User: The target is a DUF4325 domain-containing protein: MTKVKRYAGSFAGDKDAAATLREEVLKPGLAKHRVVLLDFDGVELATQSFMHALLAQAVREDPASLEHIEFKNCNDDIQALIEIVVDYAQEDFAVEED

The starting binder is an antibody Fv: VH: QVQLVQSGAEVKKPGASVKVSCKAFGYPFRNVYIHWVRQAPGQGLEWVGWISLLDGETNYAQKFQGRVTMTRDTSISTAYMELSRLRSDDTAVYYCARSFKLIREIRIWGQGTMVTVSS VL: DIQMTQSPSSVSASVGDRVTIACRASESIYDDLNWYQQRPGKAPQLLIYAANKLRSGVPSRFSGSGSGTDFTLTINSLQPEDFATYYCQQSYSYPWTFGGGTKLEIK

This is the structural model for those sequences.
Amino acid sequence: MTKVKRYAGSFAGDKDAAATLREEVLKPGLAKHRVVLLDFDGVELATQSFMHALLAQAVREDPASLEHIEFKNCNDDIQALIEIVVDYAQEDFAVEED
Amino acid sequence: QVQLVQSGAEVKKPGASVKVSCKAFGYPFRNVYIHWVRQAPGQGLEWVGWISLLDGETNYAQKFQGRVTMTRDTSISTAYMELSRLRSDDTAVYYCARSFKLIREIRIWGQGTMVTVSS
Amino acid sequence: DIQMTQSPSSVSASVGDRVTIACRASESIYDDLNWYQQRPGKAPQLLIYAANKLRSGVPSRFSGSGSGTDFTLTINSLQPEDFATYYCQQSYSYPWTFGGGTKLEIK
Repeated sequence: MTKVKRYAGSFAGDKDAAATLREEVLKPGLAKHRVVLLDFDGVELATQSFMHALLAQAVREDPASLEHIEFKNCNDDIQALIEIVVDYAQEDFAVEED
Repeated sequence: QVQLVQSGAEVKKPGASVKVSCKAFGYPFRNVYIHWVRQAPGQGLEWVGWISLLDGETNYAQKFQGRVTMTRDTSISTAYMELSRLRSDDTAVYYCARSFKLIREIRIWGQGTMVTVSS
Repeated sequence: DIQMTQSPSSVSASVGDRVTIACRASESIYDDLNWYQQRPGKAPQLLIYAANKLRSGVPSRFSGSGSGTDFTLTINSLQPEDFATYYCQQSYSYPWTFGGGTKLEIK
């Protein structure tokens, strides 16, 4: 379990922090076939660019990776943003293949 | 914002089947489970199962295995629950409810559908 | 299956009172515990998630506590609109299971 607040603070808008979390936690955990638990406790808001930088590449590279990512302690705004970013990343993958 | 709207009340005889629909209004997110939860008159809540809108995968509580079938039609953003071989103790309000696949909480509920099973 | 036991099954209280509702899981569910409020004739609504997180728009007089097997919902300064039935629910493993409910009646 990884606390997102430690990387991004209570307002998660820094794309470099997102990339660090992606490269140091998310992708290594997925490569080891583990469930990666991202804990949003204390994260009040996030930007779409932060969430996209965190999630989109992993989803685009392997859509099955979603089965190994869990999110915890998300408020309604954070959940809605994750839903949009994940859905959009799957659409971009489909469009690029066509 | 997403809303769930269910089909109307049903009255059935024992041994019949019922199919309840749950239409989602709003953005058609794909990474969601539609859960079905029932509540017998004056009783508590009982989880029946879920269907994934993304791929149609289902997960049924063992009590309903073999009698429940959940389906979806993504073109109209609608999930269905069919319960067969109805008994009088299947009389309940049936709720559909939505969760994001990657978050283990139900945050959006339909209004409920009363199903009455009586001779 | 994880059994969820709520107590009390009903409570009668006055406006302004403090009410506490207990919920026990038959095995550890960590903090995968949700609380729902159900008003008469209405669908349940998520009140608290992850044992102690208030959903957006829920009044601060509601609070949740606990982890593992023992959980508590507290309502401080009870209001007339809090007349409802409250359910705990574990989301740790399928099948998801609910407590039996606690009906809160206003004196």

Where does it sit?

Model: Numbering each chain sequentially, the heavy-chain CDR-H3 loop pairs backbones with the target's strand at Phe71 and reaches the helix carrying Gln79 and Glu83. CDR-H1 lies farther along that helix, around target Asp87, while the light chain meets target Asp41 and Lys72 through Asp76. All structures and outcomes here are computed predictions, unchecked by experiment.

User: Heavy-chain Asn31 hydrogen-bonds to target Gln90. Does Asn31Phe make the binder stickier?

Model: No, it is predicted to be far less sticky than the parent, meaning the best design so far. The mutant has no reliable placement on the target. Phenylalanine cannot make the amide's hydrogen bond, and its bulk may also be a problem.

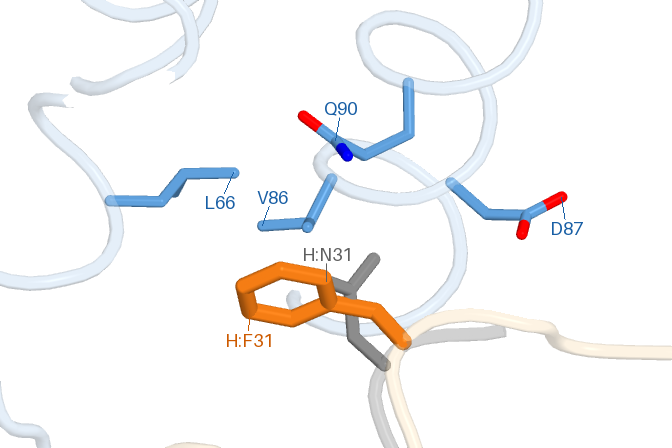
Heavy-chain Asn31Phe, with the old side chain gray, the new one orange, and target Leu66, Val86, Asp87 and Gln90 blue. Each close-up shows one of several predicted models, with close polar atoms joined by dashes; the discussion ignores those that don't recur across predictions.

User: Heavy-chain Phe100 rests against target Gln79, Ile82 and Glu83. Does Phe100His hold the target more firmly than the parent does?

Model: No, much less firmly in the prediction, which leaves the docking uncertain. A smaller, more polar ring probably covers this helix face poorly.

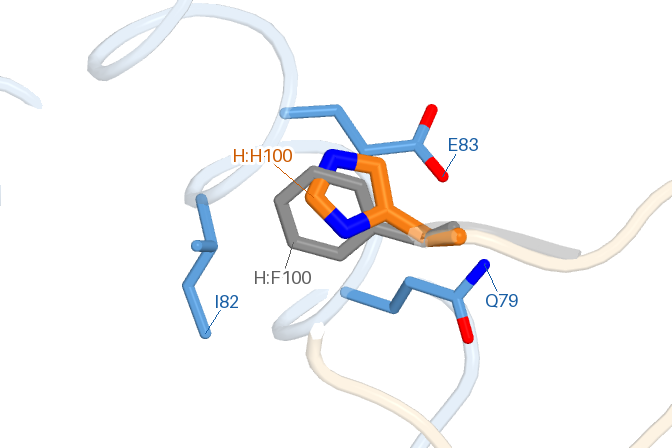
Heavy-chain Phe100His laid onto the parent's pose, with target Gln79, Ile82 and Glu83.

User: Heavy-chain Phe29 contacts target Glu83 and Ile84, and Asn31 has its bond to target Gln90. Before I order Phe29Leu + Asn31Tyr, does the pair hurt binding?

Model: Yes, predicted binding suffers badly, and no dependable complex emerges. Another aromatic ring at position 31 is a plausible cause, but this mutant cannot separate the two changes.

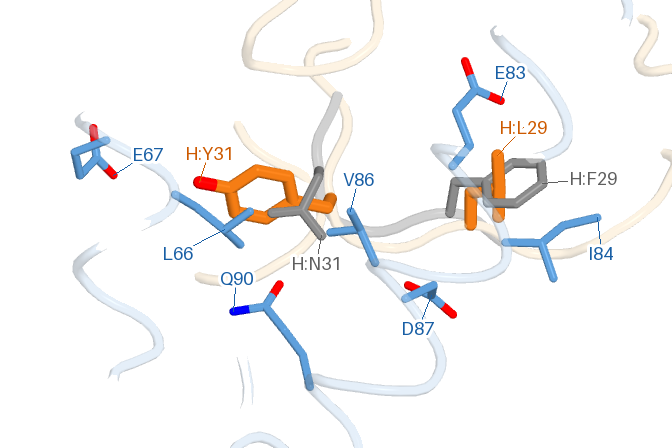
Heavy-chain Phe29Leu + Asn31Tyr, with target residues including Glu83, Ile84 and Gln90.

User: Heavy-chain Leu54, in CDR-H2, only grazes target Gln90. Does Leu54Asp weaken binding?

Model: No, it strengthens predicted binding, and this mutant becomes the parent. Asp54 makes no lasting target contact. Elsewhere, heavy-chain Arg30 now leans on target Gln90, while heavy-chain Phe29 leaves target Glu83 and Ile84. The benefit may be indirect, through a repositioned CDR-H1.

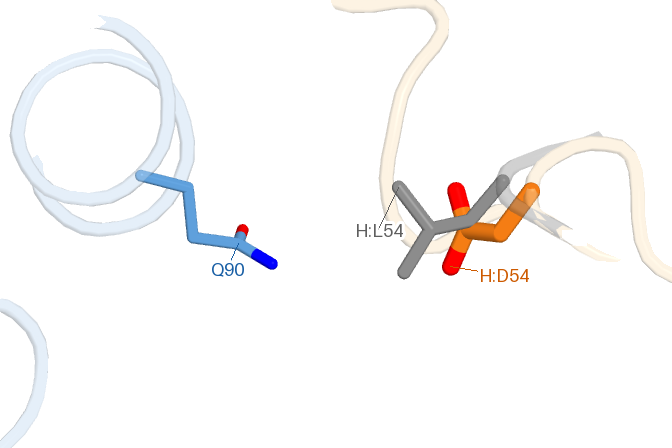
Heavy-chain Leu54Asp, with target Gln90.

User: Heavy-chain Arg104 forms a salt bridge with target Glu70. Is Arg104Ser enhancing, neutral or detrimental for affinity?

Model: Strongly detrimental, as computed, with no trustworthy binding geometry. Serine is short and neutral, so losing the charge pair is the likely cost.

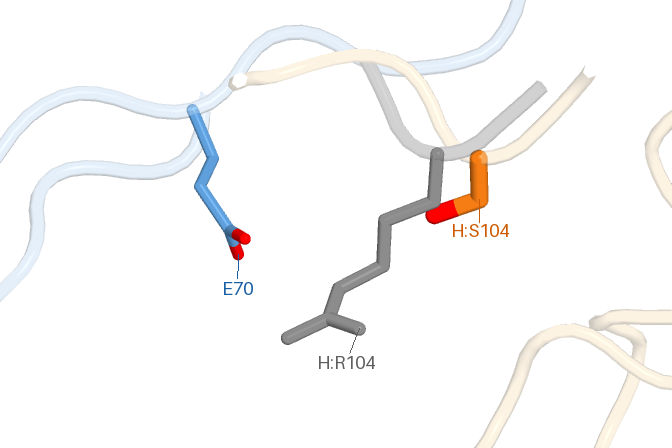
Heavy-chain Arg104Ser laid onto the parent's pose, with target Glu70.

User: Heavy-chain Asn31 bonds to target Gln90, and Phe100 covers target Gln79, Ile82 and Glu83. Is Asn31Tyr + Phe100Tyr bad news for binding?

Model: Yes, the prediction is very bad news, and the binder's position becomes unclear. One change replaces a small amide with a ring, while the other adds a hydroxyl to a packed side chain. Either or both could be responsible.

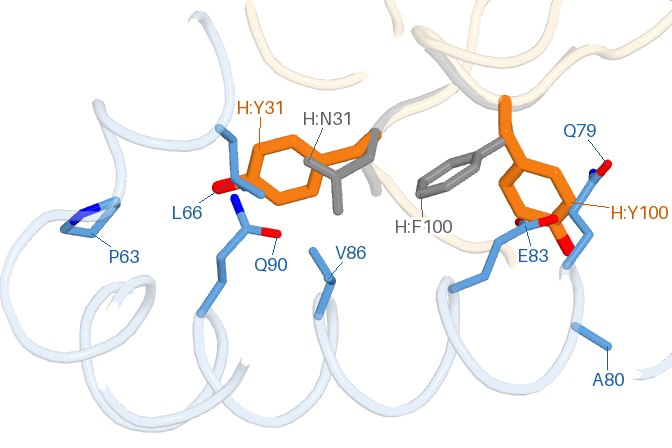
Heavy-chain Asn31Tyr + Phe100Tyr laid onto the parent's pose, with target residues including Gln79, Glu83 and Gln90.

User: Light-chain Ser91, in CDR-L3, has no consistent target contact. Does Ser91Asp make the binder stickier?

Model: Yes, it is modelled as stickier, so the change is carried forward. Asp91 also stays off the target, and heavy-chain Tyr27 loses its packing against target Asp87. These contacts do not explain the gain.

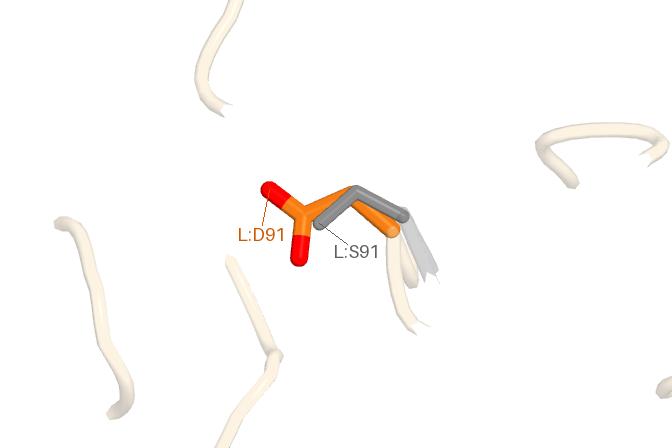
Light-chain Ser91Asp, with no target residue close enough to draw.

User: Heavy-chain Phe100 still lies on target Gln79, Ile82 and Glu83. Does Phe100Tyr alone give a firmer hold?

Model: No, the expected hold is far looser, without a well-defined complex. The added hydroxyl may crowd the helix or be buried without a partner. Together with the histidine mutant, this suggests a preference for a wholly nonpolar ring.

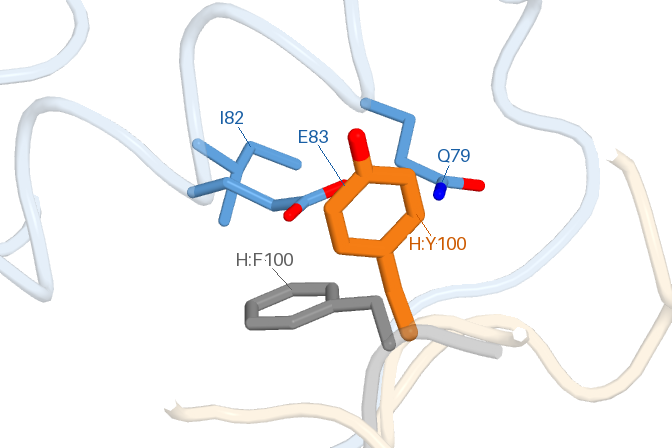
Heavy-chain Phe100Tyr laid onto the parent's pose, with target Gln79, Ile82 and Glu83.

User: Heavy-chain Arg30 salt-bridges target Asp87, hydrogen-bonds to its backbone and touches Gln90. Heavy-chain Arg98 pairs with target Glu83. Does Arg30Gln + Arg98Lys hurt binding?

Model: Yes, computed binding suffers. Lys98 keeps the bridge to target Glu83. Gln30 sits against target Asp87 and hydrogen-bonds to it through its own backbone, but the salt bridge and the Gln90 contact are gone. That loss is a likely cause, although neither change is isolated.

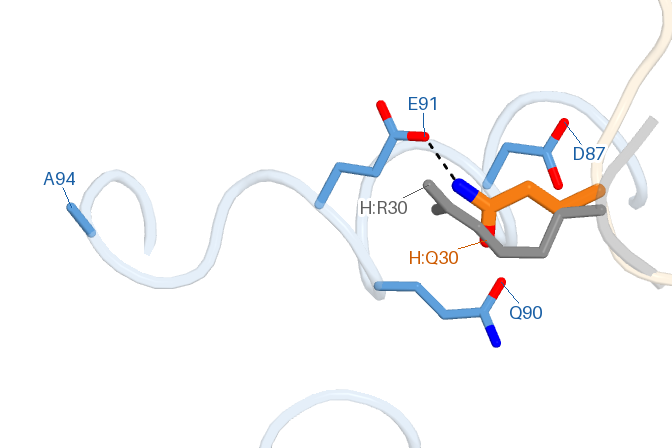
Heavy-chain Arg30Gln, with target Asp87, Gln90, Glu91 and Ala94.

User: With heavy-chain Arg30 engaging target Asp87 and Gln90 in the parent, does Arg30Leu weaken binding?

Model: Yes, predicted binding drops sharply, and the contacts cannot be read reliably. Leucine, like glutamine, lacks the positive charge, and its side chain cannot hydrogen-bond either. Both mutants fit the idea that target Asp87 favors a basic partner.

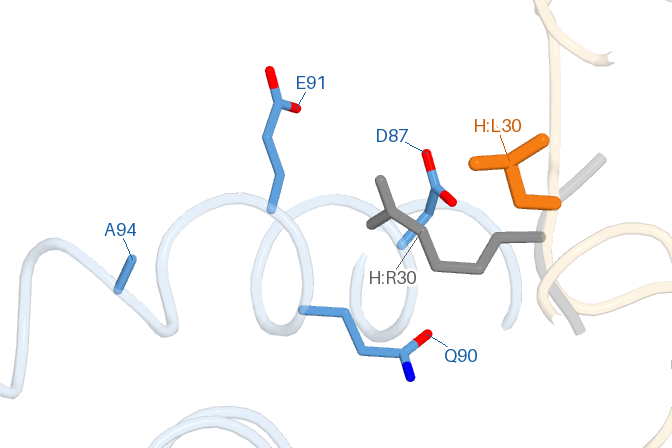
Heavy-chain Arg30Leu, with target Asp87, Gln90, Glu91 and Ala94.

User: Light-chain Asp32, in CDR-L1, forms a salt bridge with target Lys72. How would you classify Asp32Gln for affinity?

Model: Highly detrimental in the prediction, with no settled docking. Glutamine is longer and uncharged. Light-chain Asp31 also pairs with that lysine in the starting design, but apparently one acid cannot stand in for both.

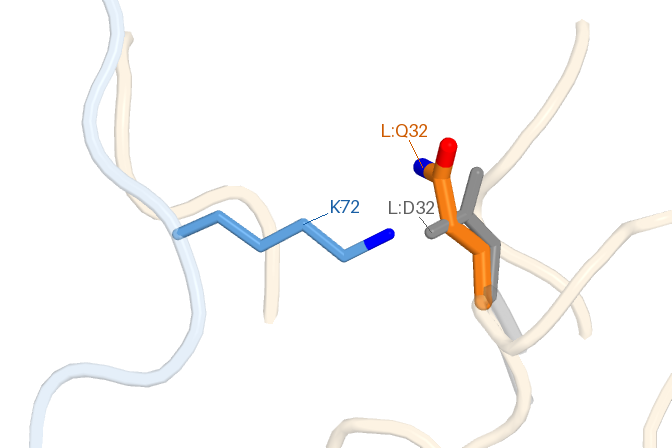
Light-chain Asp32Gln laid onto the parent's pose, with target Lys72.

User: Heavy-chain Phe29 no longer touches the target consistently. Is Phe29Leu by itself bad news for binding?

Model: No, it is good news for predicted binding and joins the parent. Leu29 makes no stable target contact either, so the reason is unclear. The result points toward Asn31Tyr as the trouble in their earlier pairing, though the parent has changed since.

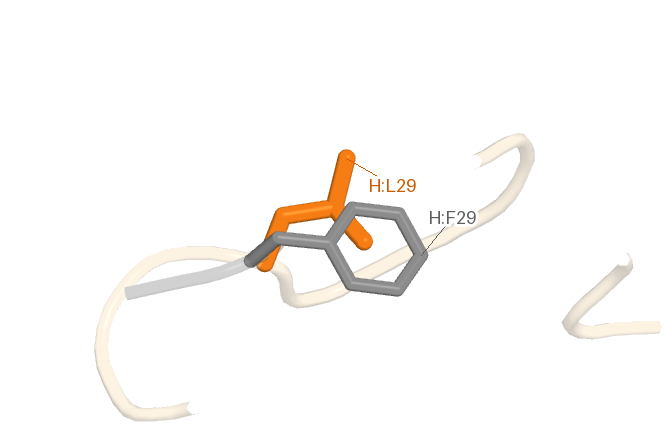
Heavy-chain Phe29Leu, with no target residue close enough to draw.

User: Heavy-chain Asn31 bonds to target Gln90. Heavy-chain Arg107 salt-bridges target Asp76, hydrogen-bonds to the Cys74 backbone, and both bonds to and lies against Gln79. Does Asn31Ile + Arg107Gly make the binder stickier?

Model: No, it is modelled as far less sticky, with no credible bound arrangement. Neither replacement offers a polar side chain, and glycine may also loosen CDR-H3. How the damage divides between them is unknown.

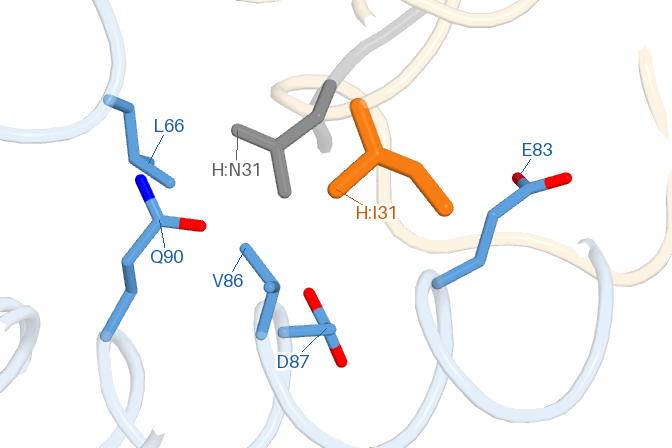
Heavy-chain Asn31Ile laid onto the parent's pose, with target residues including Val86, Asp87 and Gln90.

User: Heavy-chain Ser99 and light-chain Trp96 sit in the two CDR3 loops without persistent target contacts. Does heavy-chain Ser99Lys + light-chain Trp96Tyr hold the target more firmly?

Model: Yes, more firmly by prediction, and both changes are kept. Neither new residue engages the target steadily, so the contacts offer no explanation, and neither change can take the credit alone.

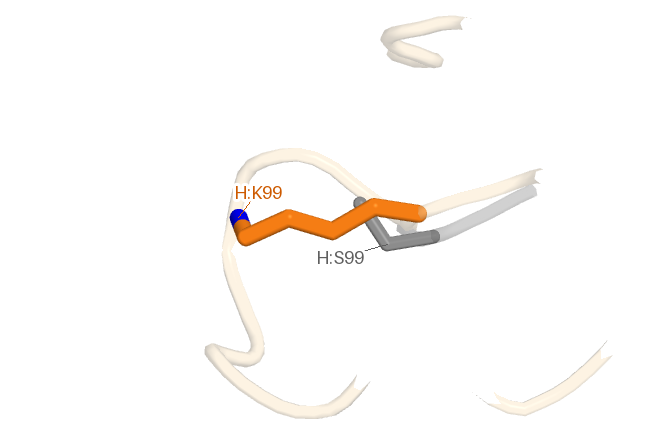
Heavy-chain Ser99Lys, with no target residue close enough to draw.

User: Heavy-chain Ile103 nestles against target Phe71, Cys74 and Gln79. Before Ile103Val goes on an order sheet, does it hurt binding?

Model: No, it is predicted to be essentially neutral, and the parent keeps isoleucine. Val103 loses target Cys74 but still meets Phe71 and Gln79, so a slightly smaller branched hydrophobic residue seems sufficient.

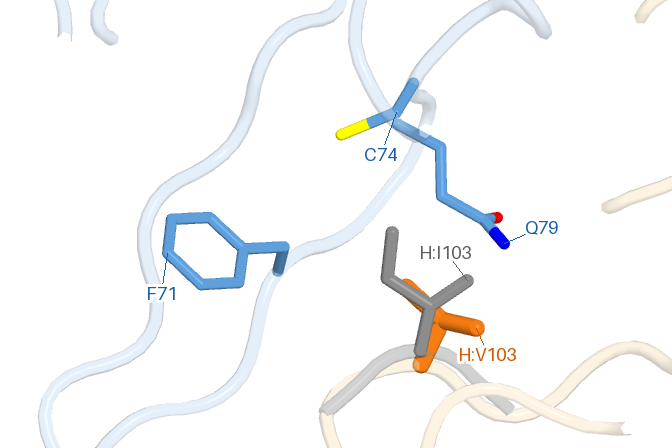
Heavy-chain Ile103Val, with target Phe71, Cys74 and Gln79.

User: At that same spot against target Phe71, Cys74 and Gln79, does heavy-chain Ile103Arg weaken binding?

Model: Yes, it greatly weakens computed binding and leaves the placement in doubt. A site that accepts isoleucine or valine probably cannot accommodate a long, charged side chain.

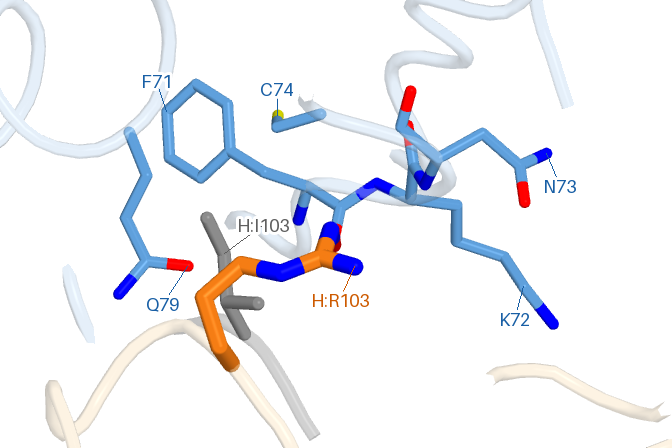
Heavy-chain Ile103Arg, with target Phe71, Lys72, Asn73, Cys74 and Gln79.

User: Which design comes out best overall?

Model: It carries heavy-chain Phe29Leu + Leu54Asp + Ser99Lys and light-chain Ser91Asp + Trp96Tyr: VH: QVQLVQSGAEVKKPGASVKVSCKAFGYPLRNVYIHWVRQAPGQGLEWVGWISLDDGETNYAQKFQGRVTMTRDTSISTAYMELSRLRSDDTAVYYCARKFKLIREIRIWGQGTMVTVSS VL: DIQMTQSPSSVSASVGDRVTIACRASESIYDDLNWYQQRPGKAPQLLIYAANKLRSGVPSRFSGSGSGTDFTLTINSLQPEDFATYYCQQDYSYPYTFGGGTKLEIK

It is predicted to bind far better than the starting design, and its interface is modelled with confidence.

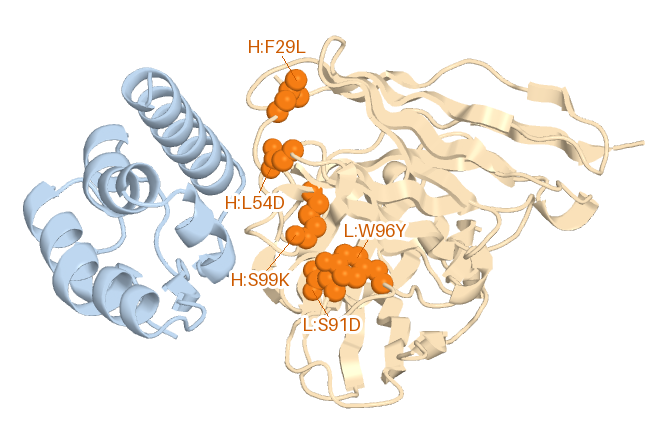
The whole final complex, with the target pale blue, the binder pale orange and side chains that differ from the start as orange spheres.

User: What does this target want from a binder?

Model: The predictions favor a nonpolar center surrounded by matched charges. In the center, heavy-chain Phe100 covers target Gln79, Ile82, Glu83 and Val86, and heavy-chain position 103 takes isoleucine or valine against target Phe71. Heavy-chain Leu102, never varied, adds packing and a backbone hydrogen bond to that same residue.

Around them, the predictions favor heavy-chain arginines at 30 and 104 for target Asp87 and Glu70, an acid at light-chain 32 for target Lys72, and a small amide at heavy-chain 31 for target Gln90. Heavy-chain Arg98 and Arg107 pair with target Glu83 and Asp76, though neither is changed alone. Heavy-chain Tyr27 and Pro28 and light-chain Asp31, Tyr49, Lys53 and Arg55 complete the modelled interface, with their importance untested.

The predicted gains all come from positions with little or no direct target contact, so those are the places to explore. The things to avoid are neutralizing the salt bridges, putting a bulky hydrophobic residue at heavy-chain 31, and adding polarity or charge at heavy-chain 100 or 103.